An arginine on a helix marks this site on a GatB/YqeY domain-containing protein from Alphaproteobacteria, with lysines and a short loop beside it. The binder is an antibody Fv. Every structure and binding outcome here comes from computation, not experiment.

Target: MSLLSEIQKRSLELRKAKSPQASTLITLKGEMETRAKTLKPPRDLTDAEVIAEIKSTIKKVDENISIYEGRNMEDAASAAHAEKTLLEEFLPQQMSEDELRVFIQGKIDGGANMGQVMSGLKEERAGLYDGKQASGIVRGMLA

Starting design: VH: QVQLVQSGGGVVQPGRSLKLSCLASGYTFTSDYMNWVKQRPGRGLEWIGRILPGSNYKHYNQDFKDRFTISRDKSKNTLYLQMNSLRPEDTAVYYCARDHGMYFDDWGQGTLVTVSS VL: DIQMTQSPSTLSASVGDRVTITCKASENIDDELSWYQQKPGKAPKLLIYGASLLETGVPSRFSGSGSGTDFTLTISSLQPDDFATYYCGQSDFLSSTFGQGTKVEVK

A model of the two together, with the target as the first chain:
Amino acid sequence: MSLLSEIQKRSLELRKAKSPQASTLITLKGEMETRAKTLKPPRDLTDAEVIAEIKSTIKKVDENISIYEGRNMEDAASAAHAEKTLLEEFLPQQMSEDELRVFIQGKIDGGANMGQVMSGLKEERAGLYDGKQASGIVRGMLA
Amino acid sequence: QVQLVQSGGGVVQPGRSLKLSCLASGYTFTSDYMNWVKQRPGRGLEWIGRILPGSNYKHYNQDFKDRFTISRDKSKNTLYLQMNSLRPEDTAVYYCARDHGMYFDDWGQGTLVTVSS
Amino acid sequence: DIQMTQSPSTLSASVGDRVTITCKASENIDDELSWYQQKPGKAPKLLIYGASLLETGVPSRFSGSGSGTDFTLTISSLQPDDFATYYCGQSDFLSSTFGQGTKVEVK
């Protein structure tokens, strides 16, 4: 099932439940559909493009959280945090710091240097980790 | 309890402007689309547009886009409709409505605008 | 834009009658249809959402059915409180449209 299909299914569930979070997915869908129509030729977005749109939307939500918390708008801030949590449901599960350390340690134990560890992450775990975090862990382990 | 309390209507001459207000309470104002709906005397419902107050995301019925502007103040939980260059056919009751997933759950009491010379 | 066409425009009925109102969309809207009731001088009230789901506090004599383009609101046994105008509505991300209304009045 494509990521677009998952979002559409979840959107329908939220609309039928009359969830206050329904507007989040309705807006996300609308933005993605508009973008798809502007492609040449028009086509559905790929999962990678959908992920990019989700991450862009989360960035906007984070800006709103900062504003609401700075103004003590407690209900708005709480709603924005819930919005972020919902959007994160559709992102690929990121490796935890512990999972990342286990992977890196496994490569180092096999004799990998820095470049070989980072290449292994790129080959075997692409898109599931933060590059700066990973390189920092590798440096710490090789020191 | 969700409440939508409207104000700002009245009698105006053609060519003038009015700004309608809708004060929302009983839910998180930033989370749900808010809509304006027009109803001319003895006529059906006509959607004007919507705004998502948290993000300022807006959509308009094409027939209204050039003269009507939807806005809000998040700190006052208030939705606005700015109506410019008013015409006799703009005489109507104007409703604000909250939607949950695009079903208009809650409606204000309506505001009468009368445009006459 | 999606056009919503209701029929009939006016319906005369007696208390106890089964009342049926239809709504046709100009294109497929799946089950994303709503029904509203409006009494003179009052705001509309949501009755049915998702084509068939009853809003909280709405009497069980109201029911909705249909999907795609053809939808029906049914009142199984009309009560005095049910004389009103009924609107179907649909929304997508960009717009919302309503049917022209069906007035249910005393026979």
């Amino acid at each position: 099932m494509s990521l677009l299909s998952e979002i559409q299914k979840r959107s329908l569930e939220l609309r039928k439940a009359k969830s206050p979070q329904a507007s989040t997915l309705i807006t996300l869908k609308g933005e993605m559909e508009t973008r798809a129509k502007t492609l040449k030729p028009p086509r559905d977005l790929t999962d990678a493009e959908v992920i990019a749109e989700i991450k862009s939307t989360i960035k906007k939500v984070d800006e709103n959280i900062s504003i609401y918390e700075g103004r003590n708008m407690e209900d708005a801030a709480s709603a924005a945090h819930a919005e972020k949590t919902l959007l994160e449901e559709f992102l690929p599960q990121q490796m935890s710091e512990d999972e990342l350390r286990v992977f890196i340690q496994g490569k180092i134990d096999g004799g990998a240097n820095m470049g070989q560890v980072m290449s292994g992450l790129k080959e075997e775990r692409a898109g599931l980790y933060d590059g700066k975090q990973a390189s920092g862990i590798v440096r710490g382990m090789l020191a | 309890q969700v409440q939508l309390v409207q104000s700002g209507g009245g009698v105006v001459q053609p060519g003038r402007s009015l700004k309608l207000s809708c004060l929302a309470s009983g839910y998180t104002f930033t989370s749900d689309y808010m809509n304006w709906v027009k109803q001319r005397p003895g006529r059906g419902l006509e959607w004007i547009g919507r705004i998502l107050p948290g993000s300022n995301y807006k959509h308009y019925n094409q027939d209204f886009k050039d003269r009507f502007t939807i806005s809000r103040d998040k700190s006052k939980n208030t939705l606005y409709l700015q109506m410019n260059s008013l015409r006799p056919e703009d005489t109507a009751v104007y409703y604000c409505a909250r939607d949950h997933g695009m079903y208009f759950d809650d409606w204000g009491q309506g505001t009468l605008v009368t445009v006459s010379s | 834009d999606i056009q919503m066409t209701q029929s009939p425009s006016t319906l005369s009925a007696s208390v106890g009658d089964r009342v049926t109102i239809t709504c046709k969309a100009s294109e497929n809207i799946d089950d994303e249809l709503s029904w509203y009731q409006q009494k003179p001088g009052k705001a509309p009230k949501l009755l049915i959402y998702g084509a068939s789901l009853l809003e909280t506090g709405v009497p069980s004599r109201f029911s909705g059915s249909g999907s795609g383009t053809d939808f029906t609101l049914t009142i199984s046994s009309l009560q005095p409180d049910d004389f009103a105008t009924y609107y179907c509505g649909q929304s997508d991300f960009l717009s919302s449209t309503f049917g022209q209304g069906t007035k249910v009045e005393v026979k």

Numbering runs sequentially along each chain. Binder residues are marked VH or VL, and unmarked residues are the target's. Each mutant is made from the baseline, the best design so far, and compared with it.

## Mutant 1

Should you expect VH Thr28Phe with VH Tyr103Phe to boost binding?

Result: No, a decline is predicted. VH Thr28 rests against Asp75 and Ala76, whereas its replacement finds no lasting partner. VH 103 moves from Arg15 to Lys18 as the pose shifts, and VL Glu32 stops packing against Arg15. Either substitution could be responsible.

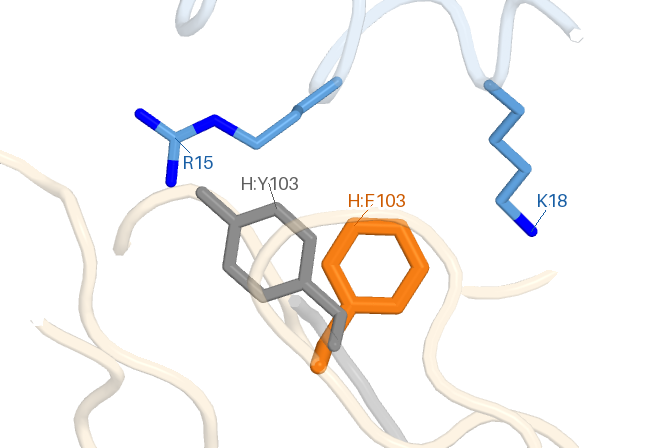
VH Tyr103Phe near Arg15 and Lys18, with the old binder overlaid on the new pose (old side chain gray, new orange, target blue). Each close-up shows one of several predicted models, with close polar atoms joined by dashes; the text follows the consensus of the predictions, so the two can differ.

## Mutant 2

Following VH Ser31Thr, how does binding compare with the baseline?

Result: It is predicted to be much worse. VH Ser31 hydrogen-bonds to Ser23 through its backbone, but the mutant cannot be placed reliably. Threonine's extra methyl may crowd this close approach.

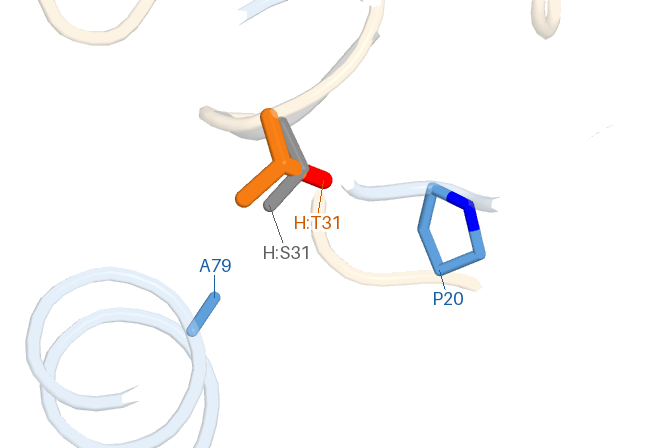
VH Ser31Thr overlaid on the earlier pose, with Pro20 and Ala79.

## Mutant 3

Where does VH Tyr33Phe stand relative to the baseline?

Result: Ahead in predicted binding, so it becomes the baseline. The ring still lies against Ser23, while the hydrogen bond to Thr27 goes with the hydroxyl. That bond may not have repaid the cost of taking a polar group out of water.

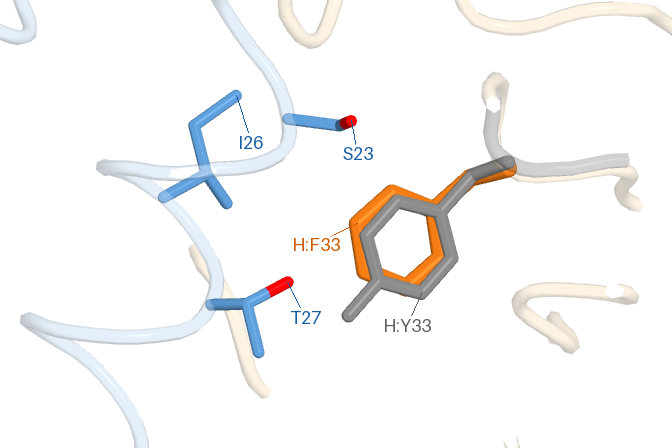
VH Tyr33Phe with Ser23, Ile26 and Thr27.

## Mutant 4

Does VH Gly54Glu bind more tightly than the baseline?

Result: No, modelled binding is far weaker. The glycine grazes Asn64 and Tyr68, and glutamate leaves no trustworthy pose. This spot may lack room for a side chain, or the loop may need glycine's flexibility.

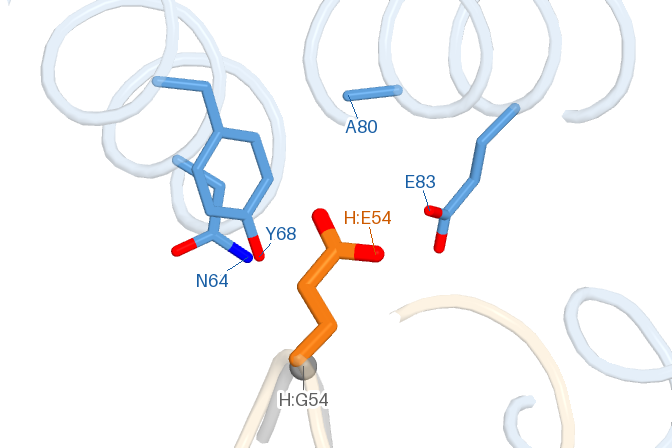
VH Gly54Glu overlaid on the earlier pose, with Asn64, Tyr68, Ala80 and Glu83.

## Mutant 5

What's the verdict on VH Met102Ile?

Result: Strongly unfavourable for predicted binding. Methionine nestles against Arg15 and Ile26, while the isoleucine version has no dependable placement. Both are hydrophobic, so shape probably matters: a branched side chain cannot bend as methionine does.

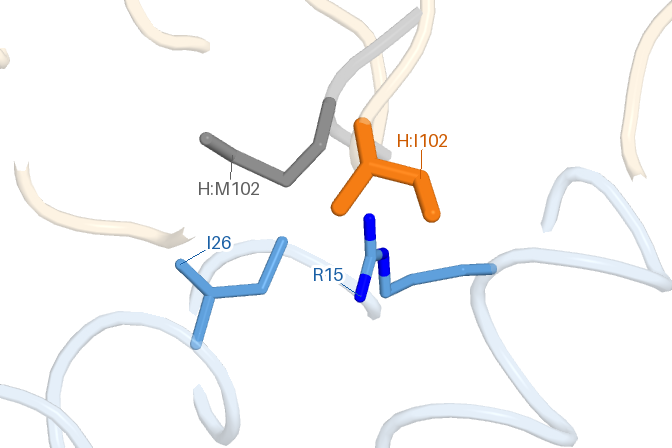
VH Met102Ile overlaid on the earlier pose, with Arg15 and Ile26.

## Mutant 6

Is binding lower or higher after VH Thr28Trp with VL Leu94Arg?

Result: Much lower, by prediction. Tryptophan keeps threonine's contact with Asp75, and arginine only brushes Glu33 and Lys37, where leucine had no regular partner. Meanwhile VH Phe33, VH Tyr57 and VH His100 lose their packing against Ser23, Thr27 and Pro20, respectively. The added bulk may unseat the binder.

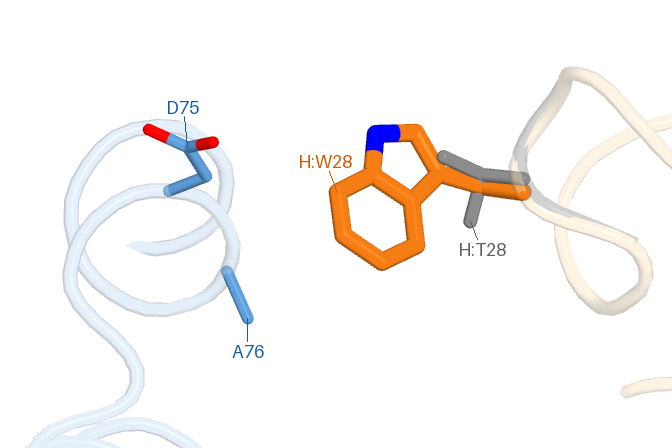
VH Thr28Trp near Asp75 and Ala76, with the old binder overlaid on the new pose.

## Mutant 7

Should you expect VH Gly101Phe with VL Asp31Tyr to boost binding?

Result: No, expect a steep decline. In the baseline, the glycine backbone hydrogen-bonds to Arg15 and the aspartate forms a salt bridge with Lys16. The mutant's binding mode is uncertain, and either crowding or the lost charge could explain the drop.

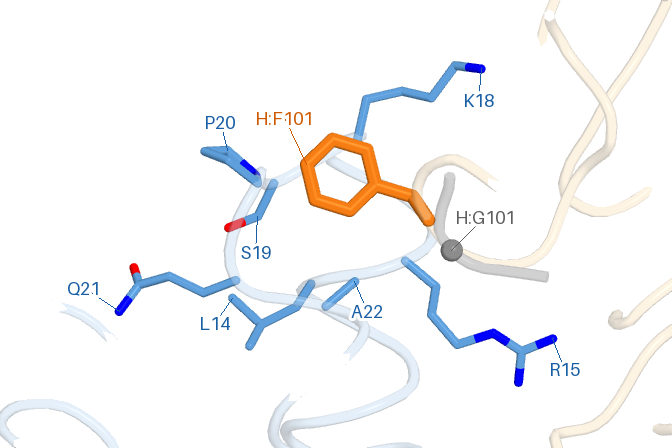
VH Gly101Phe overlaid on the earlier pose, with Arg15, Lys18, Pro20 and their neighbours.

## Mutant 8

Following VL Tyr49Asp, how does binding compare with the baseline?

Result: Computed binding is far worse. This framework tyrosine lies against Lys16 and Lys18, and aspartate yields no convincing complex despite its complementary charge. The lysines' long carbon chains probably favour a broad ring here.

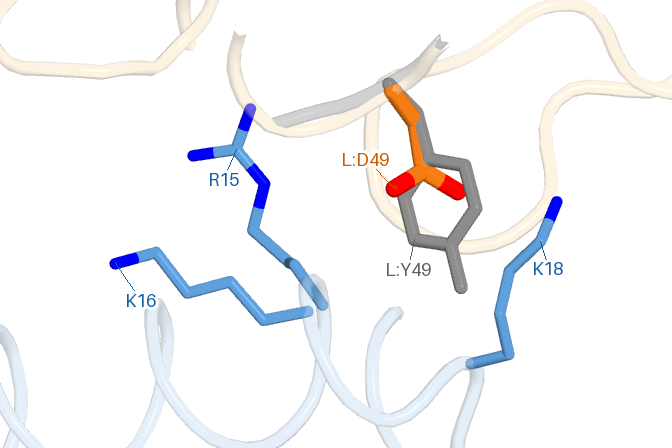
VL Tyr49Asp overlaid on the earlier pose, with Arg15, Lys16 and Lys18.

## Mutant 9

Where does VH Thr30Met with VH Gly54Ala stand relative to the baseline?

Result: Far behind in predicted binding. The threonine skims Tyr68 and Ala76, the glycine skims Asn64 and Tyr68, and neither replacement holds a contact. VH Thr28 also leaves Asp75, and VH His100 leaves Pro20. A need for glycine would fit Mutant 4, though the methionine may contribute.

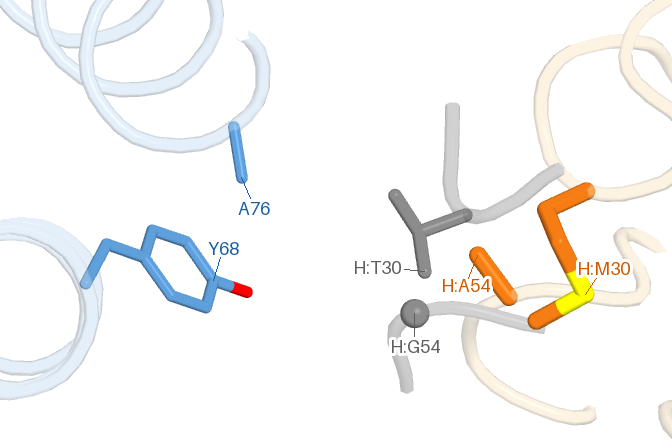
VH Gly54Ala and VH Thr30Met with Tyr68 and Ala76.

## Mutant 10

Does VL Glu55Phe bind more tightly than the baseline?

Result: No, it is predicted to bind much more weakly. Glutamate forms a salt bridge with Lys18, and with phenylalanine the pose becomes unreliable. The lysine probably needs a negative partner here.

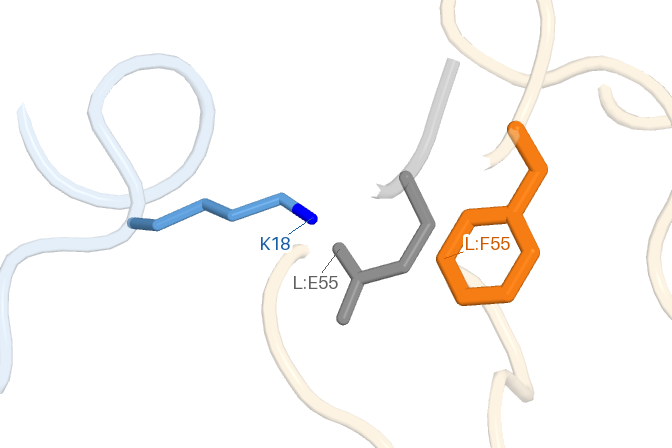
VL Glu55Phe with Lys18.

## Mutant 11

What's the verdict on VH Tyr57Asn?

Result: Unfavourable, with a large predicted loss. Tyrosine covers Thr27 and Glu31 and hydrogen-bonds to the latter. Asparagine scarcely reaches either, suggesting that it is too small to stand in for the ring.

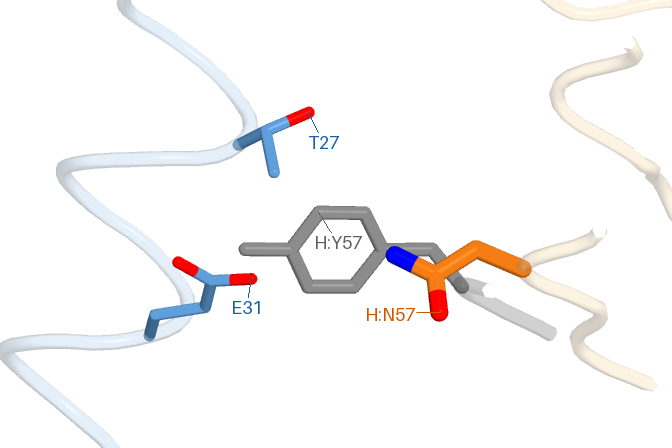
VH Tyr57Asn with Thr27 and Glu31.

## Mutant 12

Is binding lower or higher after VH Phe33Tyr with VH His100Phe?

Result: Far lower in the model, with no credible pose. VH Phe33 lies against Ser23, and restoring its hydroxyl reverses an earlier gain. VH His100 packs against Lys18 and Pro20 and hydrogen-bonds to the Lys18 backbone, a bond that phenylalanine's ring cannot make. Both changes may cost something.

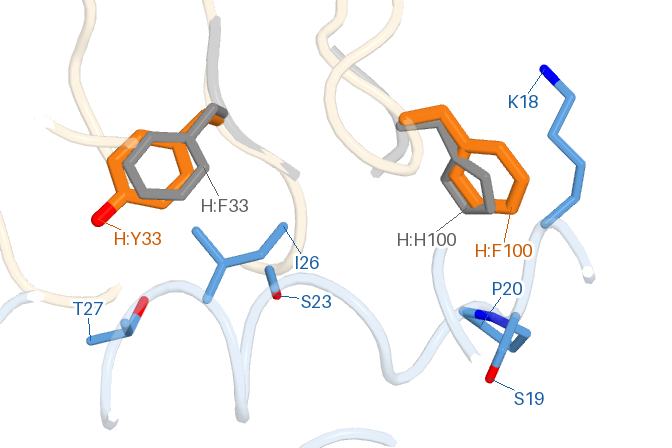
VH His100Phe and VH Phe33Tyr overlaid on the earlier pose, with Lys18, Pro20, Ser23 and Thr27.

## Mutant 13

Should you expect VH Tyr103Val with VL Glu55Lys to boost binding?

Result: No, a sharp fall is predicted, and the placement is doubtful. The tyrosine only grazes Arg15, but the glutamate pairs with Lys18. Reversing that charge plausibly causes repulsion, consistent with Mutant 10, although the valine's share is unknown.

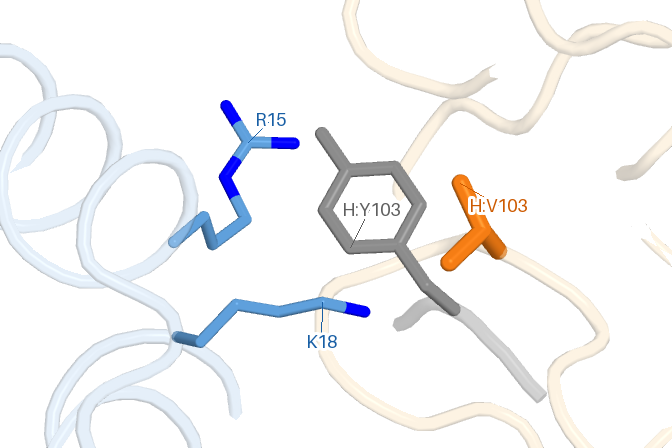
VH Tyr103Val with Arg15 and Lys18.

## Mutant 14

Following VH Ser31Ala with VL Tyr49Ala, how does binding compare with the baseline?

Result: It is predicted to be much worse, with no settled pose. Alanine could in principle keep serine's backbone bond to Ser23, but cannot replace tyrosine's surface against Lys16 and Lys18. The missing ring is a likely cause, as in Mutant 8, though the serine hydroxyl may matter too.

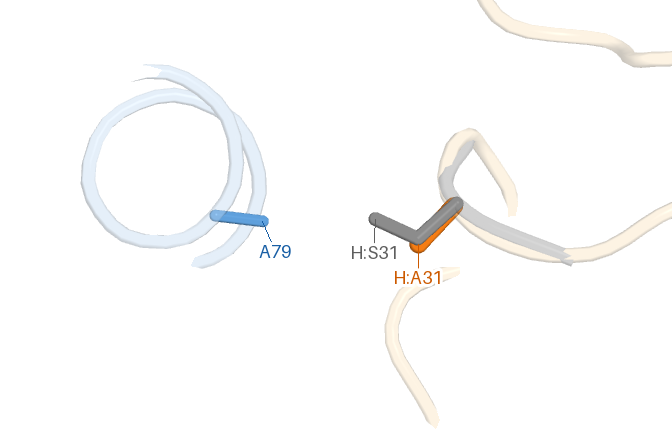
VH Ser31Ala overlaid on the earlier pose, with Ala79.

## Mutant 15

Where does VH Leu52Phe stand relative to the baseline?

Result: Far behind in computed binding. Leucine makes only glancing contact with Thr27, yet the phenylalanine mutant cannot be positioned with confidence. That slight contact does not explain so large a loss.

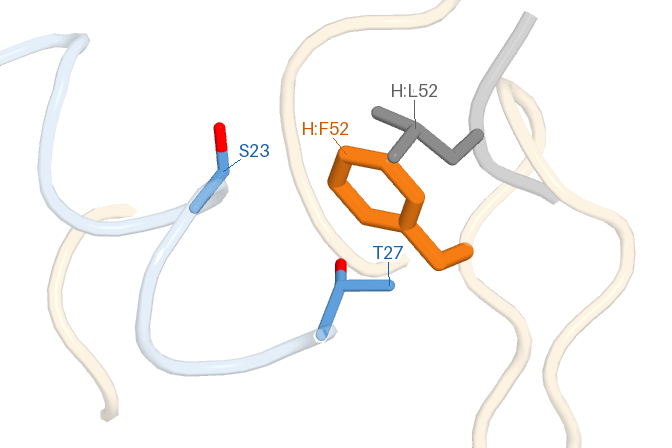
VH Leu52Phe with Ser23 and Thr27.

## Mutant 16

Does VH Asp32Tyr with VH Tyr57Phe bind more tightly than the baseline?

Result: Yes, tighter binding is predicted, and both substitutions are kept. VH Tyr32 packs against Pro20, where aspartate had no lasting contact. VH Phe57 gives up tyrosine's contacts with Thr27 and Glu31, VH His100 leaves Pro20, and VH Asp105 loses its salt bridge to Lys18. Aromatic rings pair well with proline, which may outweigh these losses, but neither substitution is tested alone.

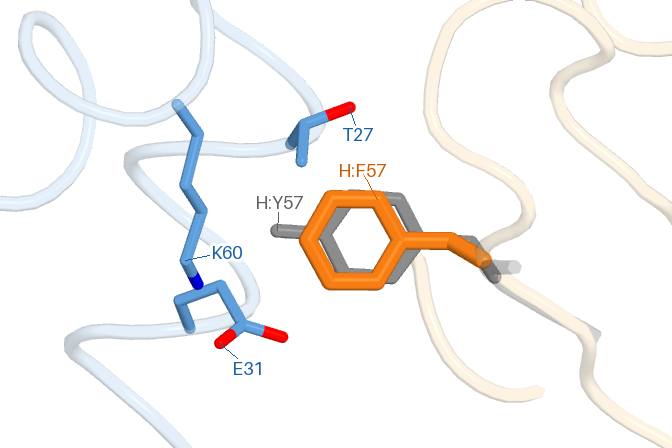
VH Tyr57Phe with Thr27, Glu31 and Lys60.

## The final design

The best design overall carries VH Asp32Tyr, VH Tyr33Phe and VH Tyr57Phe. It is predicted to bind far better than the starting design, with moderate confidence in its interface.

Final design: VH: QVQLVQSGGGVVQPGRSLKLSCLASGYTFTSYFMNWVKQRPGRGLEWIGRILPGSNFKHYNQDFKDRFTISRDKSKNTLYLQMNSLRPEDTAVYYCARDHGMYFDDWGQGTLVTVSS VL: DIQMTQSPSTLSASVGDRVTITCKASENIDDELSWYQQKPGKAPKLLIYGASLLETGVPSRFSGSGSGTDFTLTISSLQPDDFATYYCGQSDFLSSTFGQGTKVEVK

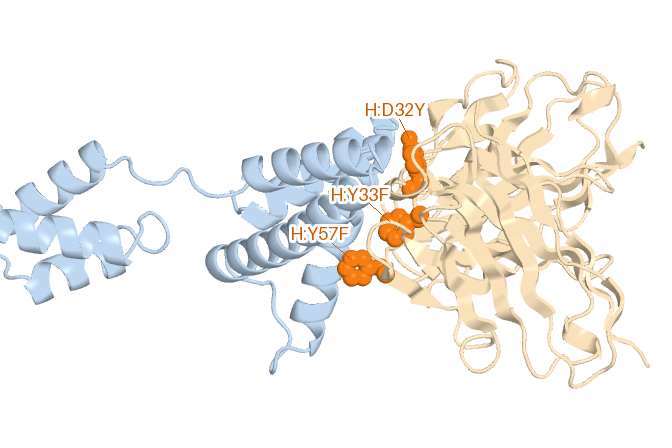
The whole final complex, with the target pale blue, the binder pale orange and side chains that differ from the start as orange spheres.

## What this target wants

Around the basic residues, the predictions favour both charge pairing and packing. VL Glu55 pairs with Lys18, which also meets the VL Tyr49 ring and hydrogen-bonds through its backbone to VH His100. VL Glu32 pairs with Arg15, while flexible VH Met102 fits against Arg15 and Ile26.

Across Pro20 and the following helix, they favour aromatics: VH Phe33 against Ser23 and Ile26, and probably VH Tyr32 against Pro20. VL Phe93, never varied, covers Thr27, Gly30 and Glu31. Small residues suit VH 31 and VH 54, whose backbones bond to Ser23 and Asn64. At VH 57, the better designs keep a ring, even without steady target contact.

The predictions argue against enlarging VH Ser31, VH Leu52 or VH Gly54, putting isoleucine at VH 102, shrinking VL Tyr49 or removing the negative charge at VL 55. Bulk at VH 28 and VH 101 also looks risky, though it is tried only alongside other substitutions.